A binder for this site on the zeta toxin domain-containing protein from Pseudomonas graminis has to satisfy several kinds of chemistry at once. The surface combines β-strands that offer backbone hydrogen bonds, helices bearing greasy side chains, and charged groups that are costly to bury without a partner. Here a nanobody takes on that problem through rounds of changes, each made to the best design so far, which we call the parent sequence. All the structures and shifts in binding are computed, and none has been measured.

The target sequence: MLVLYVYQNPERAWEFVQAREKVEGRNIPMHGFVNQYFAAREVVNRLKYEFGHAVTVDIFIKNHDGSTKSYHQNIQQIDTHIPETYDRASLERRLNSSRFE

The starting nanobody: QVQLVESGGGLVQAGGSLRLSCAASGRTLSDYVFGWFRQAPGKERESVAAIFWLDGLTHYADSVKGRFTISRDNSKNTVYLQMNSLKPEDTAVYYCAAALGLFVFLPSAMDYWGQGTQVTVSS

Predicted structure:
């Protein structure tokens, strides 16, 4: 099974979500967005743990403008490729401070 | 809102070709990842191919790499899946899907789904 993980800086991704809300009326609260951020990583990590070599993970790292910065095939851990490290509390604080953007 | 309408499924002989279409409606497609998923009888829904609308970058499951091609046509707001060298194990319902703000290309992470189109490959 091949799994594609797409990493975007979460402050930038949150900007896209907020802009979409104004245009489309679709609303995702900040806590829901933060949950999705961590849940996607947890799902991928669980699949690698349970199925090992039967699961191949590839990652795209996105630039701020949404273009692709880098692509890595058959990675073992997502965290070794992610440029930022957050826990839930620190990410929530970052997103709250960016509300005026 | 993105609305997805699939077409092009059918019955085909092994070694044959088929082209699926997914017409997308929406104001801004550029921020979306589009893709094809499939579900064979008795199996979990699995990813087949993905395309980033903005830069056209594509990604494929190993089982279809070299045989299937995902593409998009900006003028028609349509995503395609060209399926060549079809095998009986490609028999499934194929679903078009789309997501914004995606962190993983899995069924649970997709925001919008088409209704699905049956592809049957006979030996």
């Amino acid at each position: 099974m091949l799994v594609l993980y797409v990493y975007q800086n979460p402050e930038r991704a949150w900007e896209f979500v907020q802009a979409r809300e104004k245009v489309e009326g679709r609303n995702i609260p900040m806590h829901g967005f933060v949950n999705q951020y961590f849940a996607a990583r947890e799902v991928v990590n669980r699949l690698k743990y349970e199925f090992g070599h039967a699961v191949t993970v590839d990652i795209f790292i996105k630039n701020h403008d949404g273009s692709t910065k880098s692509y890595h095939q058959n990675i073992q851990q997502i965290d070794t490729h992610i440029p930022e490290t957050y826990d839930r509390a620190s990410l929530e604080r970052r997103l709250n401070s960016s509300r005026f953007e | 809102q993105v609305q997805l309408v699939e077409s092009g499924g059918g019955l085909v002989q092994a070694g044959g070709s088929l082209r699926l279409s997914c017409a997308a409606s929406g104001r801004t497609l550029s921020d979306y990842v589009f893709g094809w998923f499939r579900q064979a009888p008795g199996k979990e829904r699995e990813s087949v191919a993905a395309i980033f609308w903005l830069d056209g970058l594509t990604h494929y499951a190993d089982s279809v790499k070299g045989r299937f091609t995902i593409s998009r046509d900006n003028s028609k707001n349509t995503v395609y899946l060209q399926m060549n060298s079809l095998k009986p194990e490609d028999t499934a319902v194929y679903y078009c899907a789309a997501a914004l703000g995606l962190f993983v290309f899995l069924p649970s992470a997709m925001d919008y789904w088409g209704q699905g189109t049956q592809v049957t490959v006979s030996s």

Numbering runs sequentially along each chain, with no antibody scheme. At the outset, the binder's CDR3 loop pairs with a target strand, F103 and F105 making backbone hydrogen bonds to target V6 and L4. CDR2 lies over the strands around target F60 and T68, while CDR1 reaches the helix carrying target F16.

The first round tries L102R+L106D+Y112F, and predicted binding is greatly diminished. In the parent sequence these residues only graze the target: L102 at V6, L106 at V43, and Y112 at E24 and R26. The variant has no reliable modelled position on the target. Placing charges beside two valines is a plausible cause, though the three changes cannot be separated.

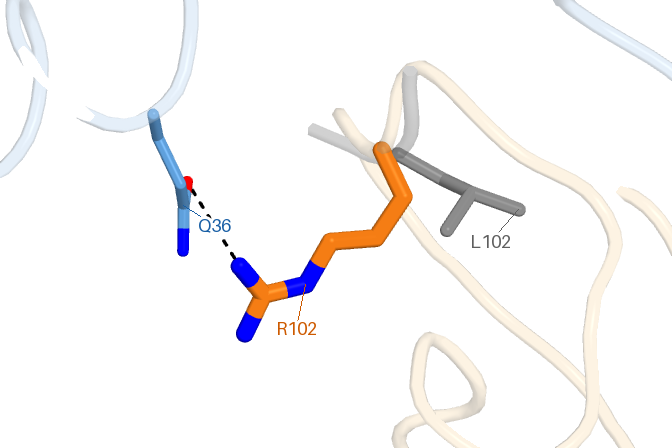
L102R near target Q36, with the old side chain gray, the new one orange and target residues blue. These views use one predicted model apiece and draw its polar contacts as dashes; the text goes by what most predictions agree on, which may be fewer bonds.

When you put D31Y+L102A+D111W into the binder, predicted affinity rises. The most visible difference is at CDR3 position 111, where aspartate forms a salt bridge with target R26 and tryptophan instead lies against target V17, R26 and I28. A broad ring can cover both aliphatic side chains and the stem of an arginine, which may outweigh the lost charge pair. Y31 keeps the contact with target F16, A102 still brushes target V6, and the binder's F103 gains target P10. The three changes go forward together.

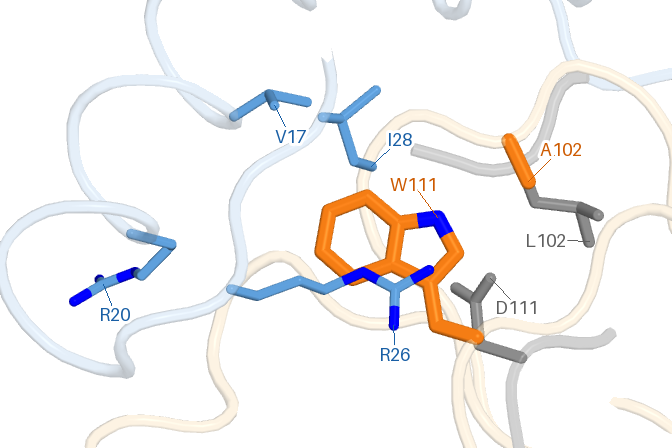
D111W and L102A, with target V17, R20, R26 and I28.

Against this new parent sequence, Y32S+D55A likely loses on binding by a wide margin. Y32 in CDR1 had hydrogen bonded to target E24. D55 in CDR2 had a salt bridge to target K62 and hydrogen bonds to target T68, including its backbone. Serine is probably too short to stand in for tyrosine, alanine has no polar side chain, and the variant cannot be placed with confidence.

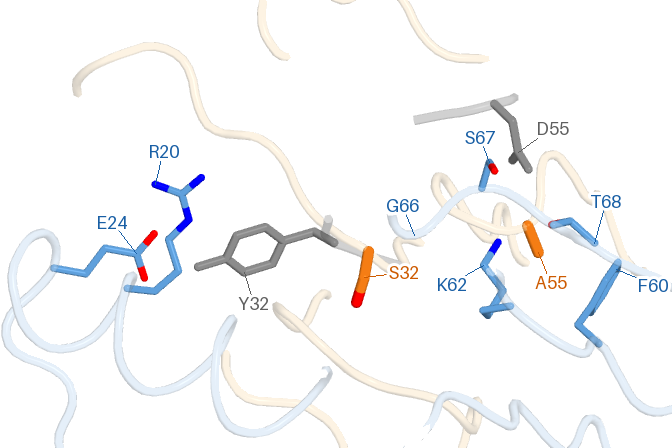
D55A and Y32S, with the variant laid onto the earlier design's pose beside target R20, E24, F60, K62, G66, S67 and T68.

Next, Y31G+A50P+V104I is expected to weaken the complex. I104 extends valine's contact with target A40 to V3 and V43, and P50 sits more firmly against target L4 than alanine did. But G31 gives up target F16, as does the binder's L100. Uncovering that aromatic ring may cost more than the new contacts return, and proline could also strain the binder's own strand.

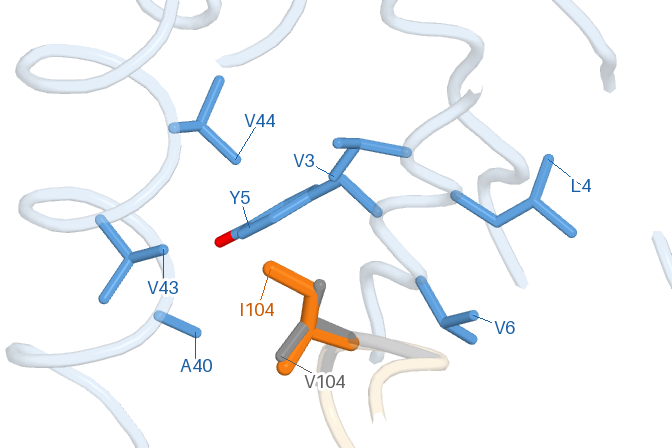
V104I among target V3, L4, Y5, V6, A40, V43 and V44.

The L57F+G101K+F103L variant is predicted to perform far worse than the parent sequence, and it yields no dependable complex. F103 had nestled among target Y5, P10, F33 and Y37, a largely aromatic pocket that leucine may fill poorly. Meanwhile, lysine adds bulk and charge where G101 skimmed target V17 and F33, and a rigid ring replaces L57 against target F60 and T68. Any of these could be responsible.

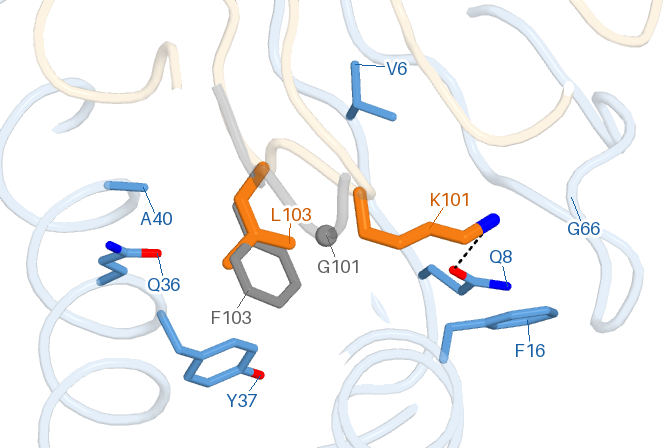
F103L and G101K, with target V6, Q8, F16, Q36, Y37, A40 and G66.

With F103Y+Y112G, modelled binding is sharply diminished. Tyrosine brings a hydroxyl to that same pocket, where it would need room and a hydrogen-bond partner. Glycine removes the side chain through which Y112 bonded to target E24. The binder's placement becomes too uncertain to show which matters more.

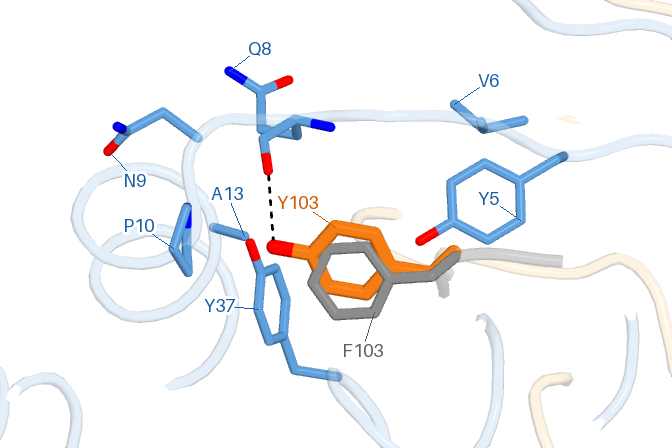
F103Y beside target Y5, V6, Q8, N9, P10, A13 and Y37.

Put A50S+F105Y into the binder and predicted affinity falls steeply, again without a trustworthy arrangement of the two proteins. Both positions face target L4: A50 touches it lightly, while F105 rests against it and pairs with its backbone. Each change adds a hydroxyl, and a leucine side chain offers nothing to replace the water that group would shed.

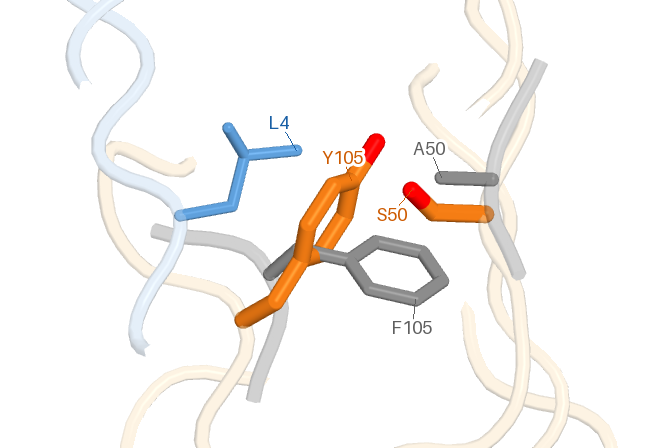
F105Y and A50S around target L4.

Compared with the parent sequence, T28I+Y32S likely loses on binding. T28 had been just within reach of target R20, and Y32 had bonded to target E24, but neither replacement holds a steady contact. Elsewhere, L100 loses target F16 and F103 loses target P10, although the binder's S47 gains a bond to the backbone of target L2. Both variants carrying Y32S fare badly, which suggests that tyrosine's reach matters.

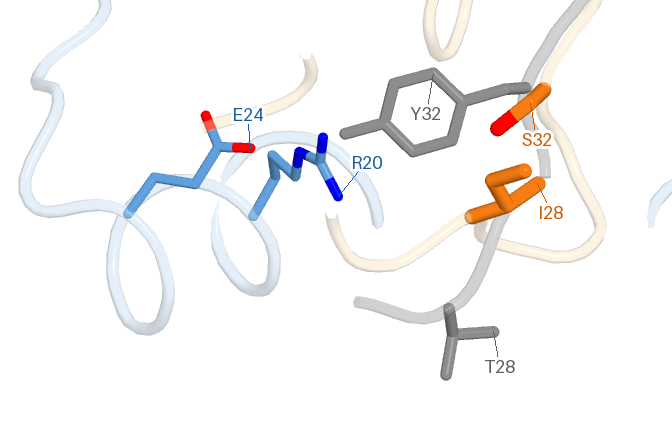
Y32S and T28I, with target R20 and E24.

The pair R27F+G101D is expected to strengthen the complex. Glycine at 101 offered little, whereas aspartate forms a salt bridge with target K62. F27 gives up arginine's contact with target V23 and only brushes target E24, but nearby the binder's T28 gains a backbone hydrogen bond to E24 and Y31 spreads onto target A19 and R20. The new charge pair and better-seated CDR1 apparently outweigh L100 losing target F16 and R20, and F103 losing target P10. This becomes the parent sequence.

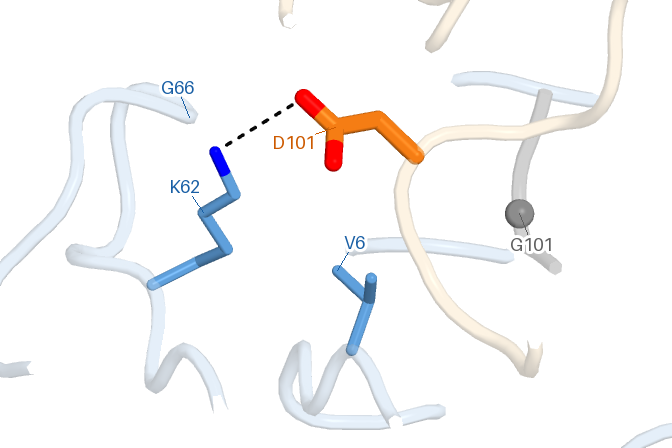
G101D with target V6, K62 and G66, the old binder laid onto the new pose.

In the prediction, the A102N+L106M variant performs much worse than that parent. The changed residues themselves appear to gain: N102 settles against target A13, which alanine only grazed, and M106 extends leucine's contact with target V3 to V43 and L47. However, F103 loses target Y37, and W111 loses a hydrogen bond it has been making to target Q36. Larger side chains may be nudging CDR3 away from more valuable contacts.

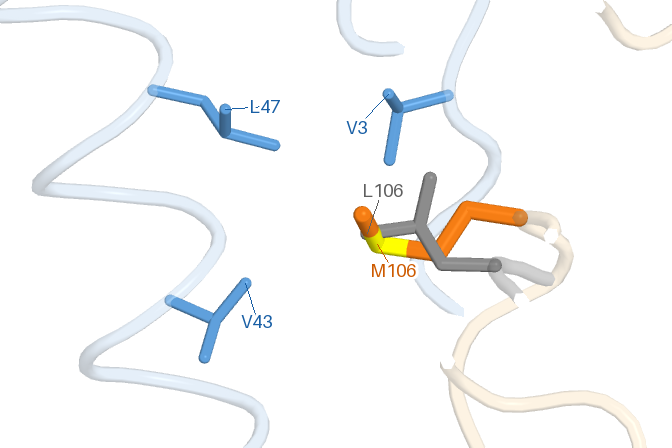
L106M against target V3, V43 and L47.

For T28N+F105L+W111F, computed binding is heavily diminished. In the parent sequence, W111 touches target V17, R20, R26, I28 and Q36, with hydrogen bonds to R26 and Q36. Phenylalanine, smaller and lacking the ring NH, keeps only its packing against the arginines. N28 loses the backbone bond to target E24, and L105 touches target L4 and V6 but no longer pairs with the strand. Three parts of the interface loosen together, so the blame is probably shared.

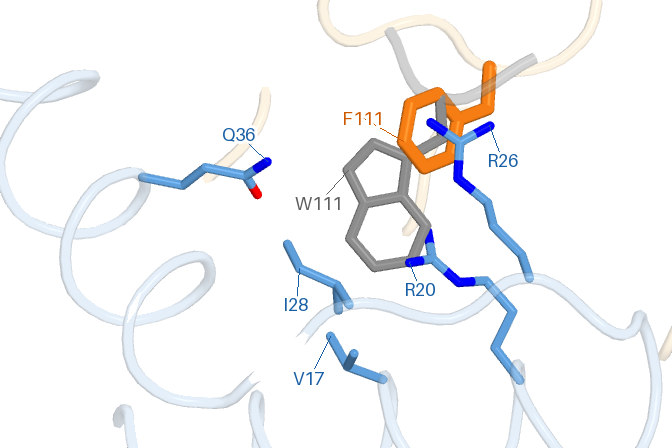
W111F with target V17, R20, R26, I28 and Q36.

When D55T+L100H+F105Y goes into the binder, predicted affinity drops a long way, and no convincing bound structure emerges. Threonine removes the carboxylate at a position that bonded to target T68, histidine puts a polar ring where L100 met target V17, and the hydroxyl returns beside target L4. Both variants with F105Y, and both that replace D55, lose a well-defined complex, though always with other changes present.

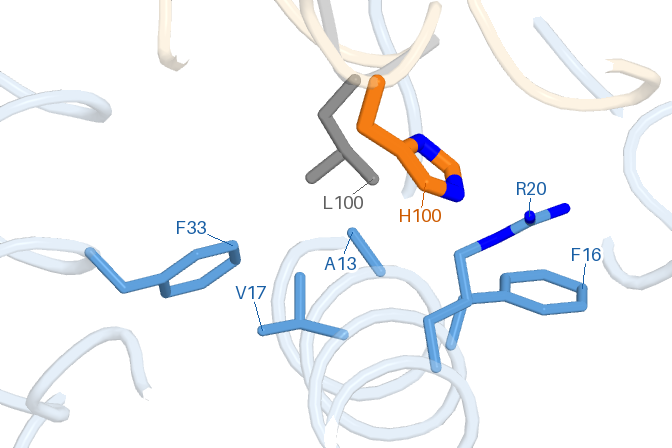
L100H near target A13, F16, V17, R20 and F33.

Set against the parent sequence, F27L+L100Y+W111D likely loses badly on binding. L27 makes firmer contact with target E24, and Y100 adds target R20 to V17. Aspartate at 111 restores the original salt bridge to target R26 but abandons the rest of tryptophan's patch, and D101 loses its bridge to target K62. The result fits the idea that broad coverage at 111 is worth more than a charge pair.

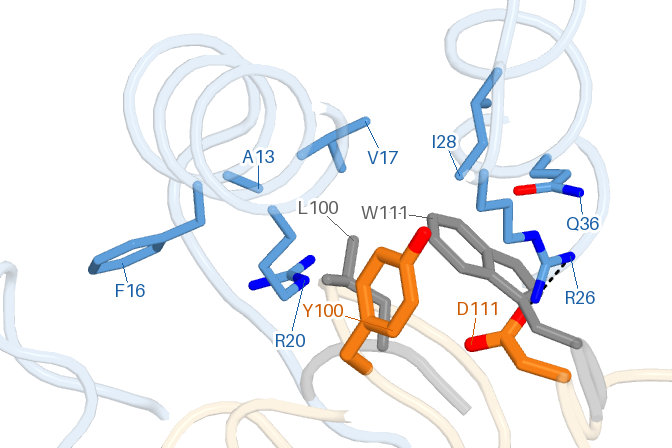
W111D and L100Y, with target A13, F16, V17, R20, R26, I28 and Q36.

In CDR2, F52S+H59N is expected to make the complex stronger. Serine trades phenylalanine's packing against target V6, F60 and K62 for a hydrogen bond to K62. N59 keeps histidine's bond to target D58 and its contacts with L4 and F60, while exchanging target L2 for Y71. Around them, the binder's L57 gains target Y71, A61 gains target L2 and L106 gains target L47, though L100 eases off target V17 and F103 off target A40. Smaller polar side chains may let this face sit closer to the strands. Both changes are carried forward.

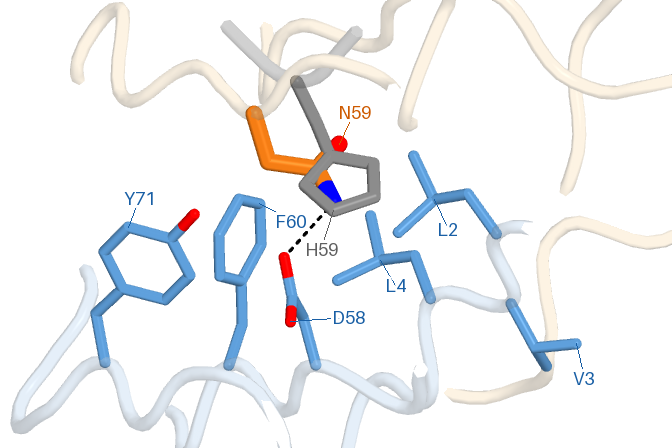
H59N with target L2, V3, L4, D58, F60 and Y71.

The F27D+L106F variant is modelled as binding worse than the updated parent sequence. D27 forms a salt bridge with target R20, but also brings its negative charge close to target E24. Repulsion may explain why the binder's V2 and T28 both let go of E24, and Y31 loses target A19 as well. F106 meets the same target V3, V43 and L47 as leucine, so its extra bulk finds no new partner.

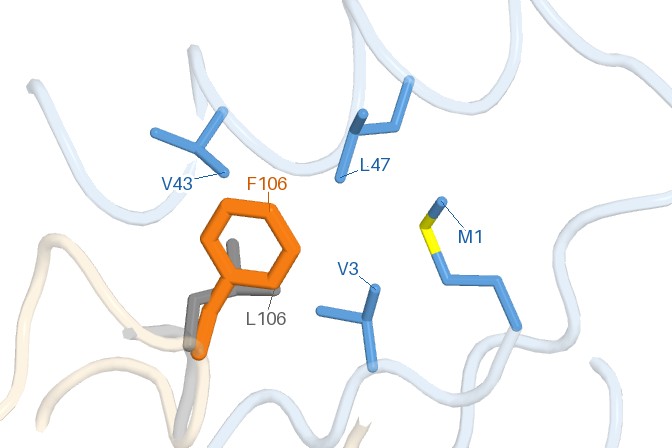
L106F beside target M1, V3, V43 and L47.

With S52M+L57R, predicted binding is diminished. Methionine recovers the contact with target V6 and F60 that phenylalanine once had, at the price of serine's hydrogen bond to target K62. R57 retains target F60 and T68 but loses Y71, and the binder's N59 stops packing against both aromatic rings, though it gains a hydrogen bond to Y71. Longer side chains seem to undo the close fit of CDR2.

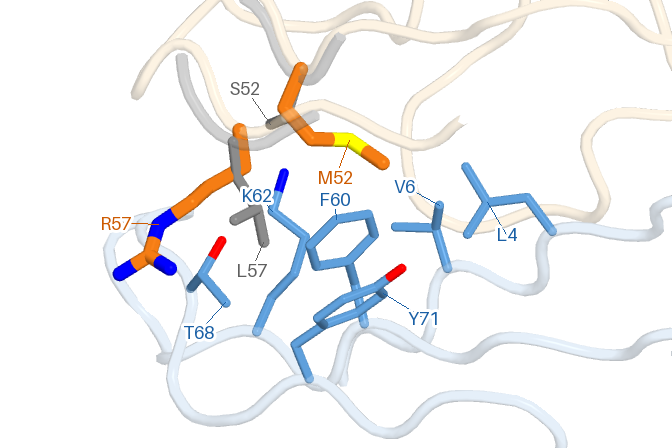
L57R and S52M, with target L4, V6, F60, K62, T68 and Y71.

Put N59H+L100D+F103Y into the binder and expected affinity falls sharply. H59 keeps the bond to target D58 but slips off target F60 and Y71. D100 gains a salt bridge to target R20, at a position where leucine lightly touched the nonpolar target A13 and V17. Y103 preserves the backbone pairing with target V6 and the contact with Q36, yet loses target F33 and Y37. That fits the earlier suspicion that this pocket dislikes a hydroxyl.

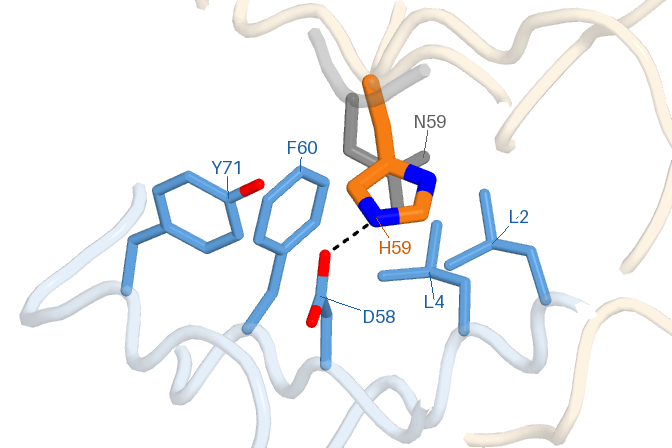
N59H with target L2, L4, D58, F60 and Y71.

The best design overall therefore carries R27F+D31Y+F52S+H59N+G101D+L102A+D111W. It is predicted to bind far better than the starting nanobody, with a confidently modelled interface.

Its sequence: QVQLVESGGGLVQAGGSLRLSCAASGFTLSYYVFGWFRQAPGKERESVAAISWLDGLTNYADSVKGRFTISRDNSKNTVYLQMNSLKPEDTAVYYCAAALDAFVFLPSAMWYWGQGTQVTVSS

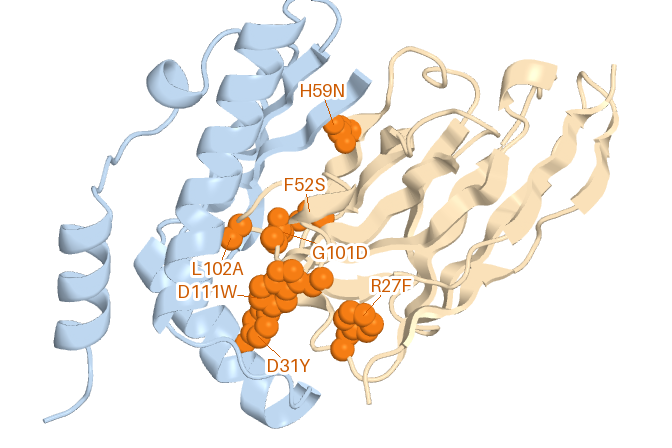
The whole final complex, with the target pale blue, the binder pale orange and side chains that differ from the start as orange spheres.

Because the changes came in groups, the preferences at individual positions remain inferences. The predictions favor a CDR3 that pairs with the target strand at L4 and V6 through phenylalanines at binder positions 105 and 103, the latter reaching target F33 and Y37. Around these they favor compact nonpolar residues, namely A102, V104 and L106. Binder position 111 does best with tryptophan spread across target R20, R26, I28 and Q36, and position 101 with aspartate facing target K62.

In CDR2, the predictions favor small polar side chains at 52 and 59 for target K62 and D58, aspartate at 55 for target T68, and leucine at 57 against target F60 and Y71. In CDR1 they favor tyrosines at 31 and 32, one covering target F16 and the other bonding to target R20 and E24, with the binder's T28 and Y112 also holding E24. They disfavor hydroxyls at binder positions 103 and 105, extra bulk at 52, 102 and 106, a negative charge beside target E24, and new salt bridges that come at the expense of established packing.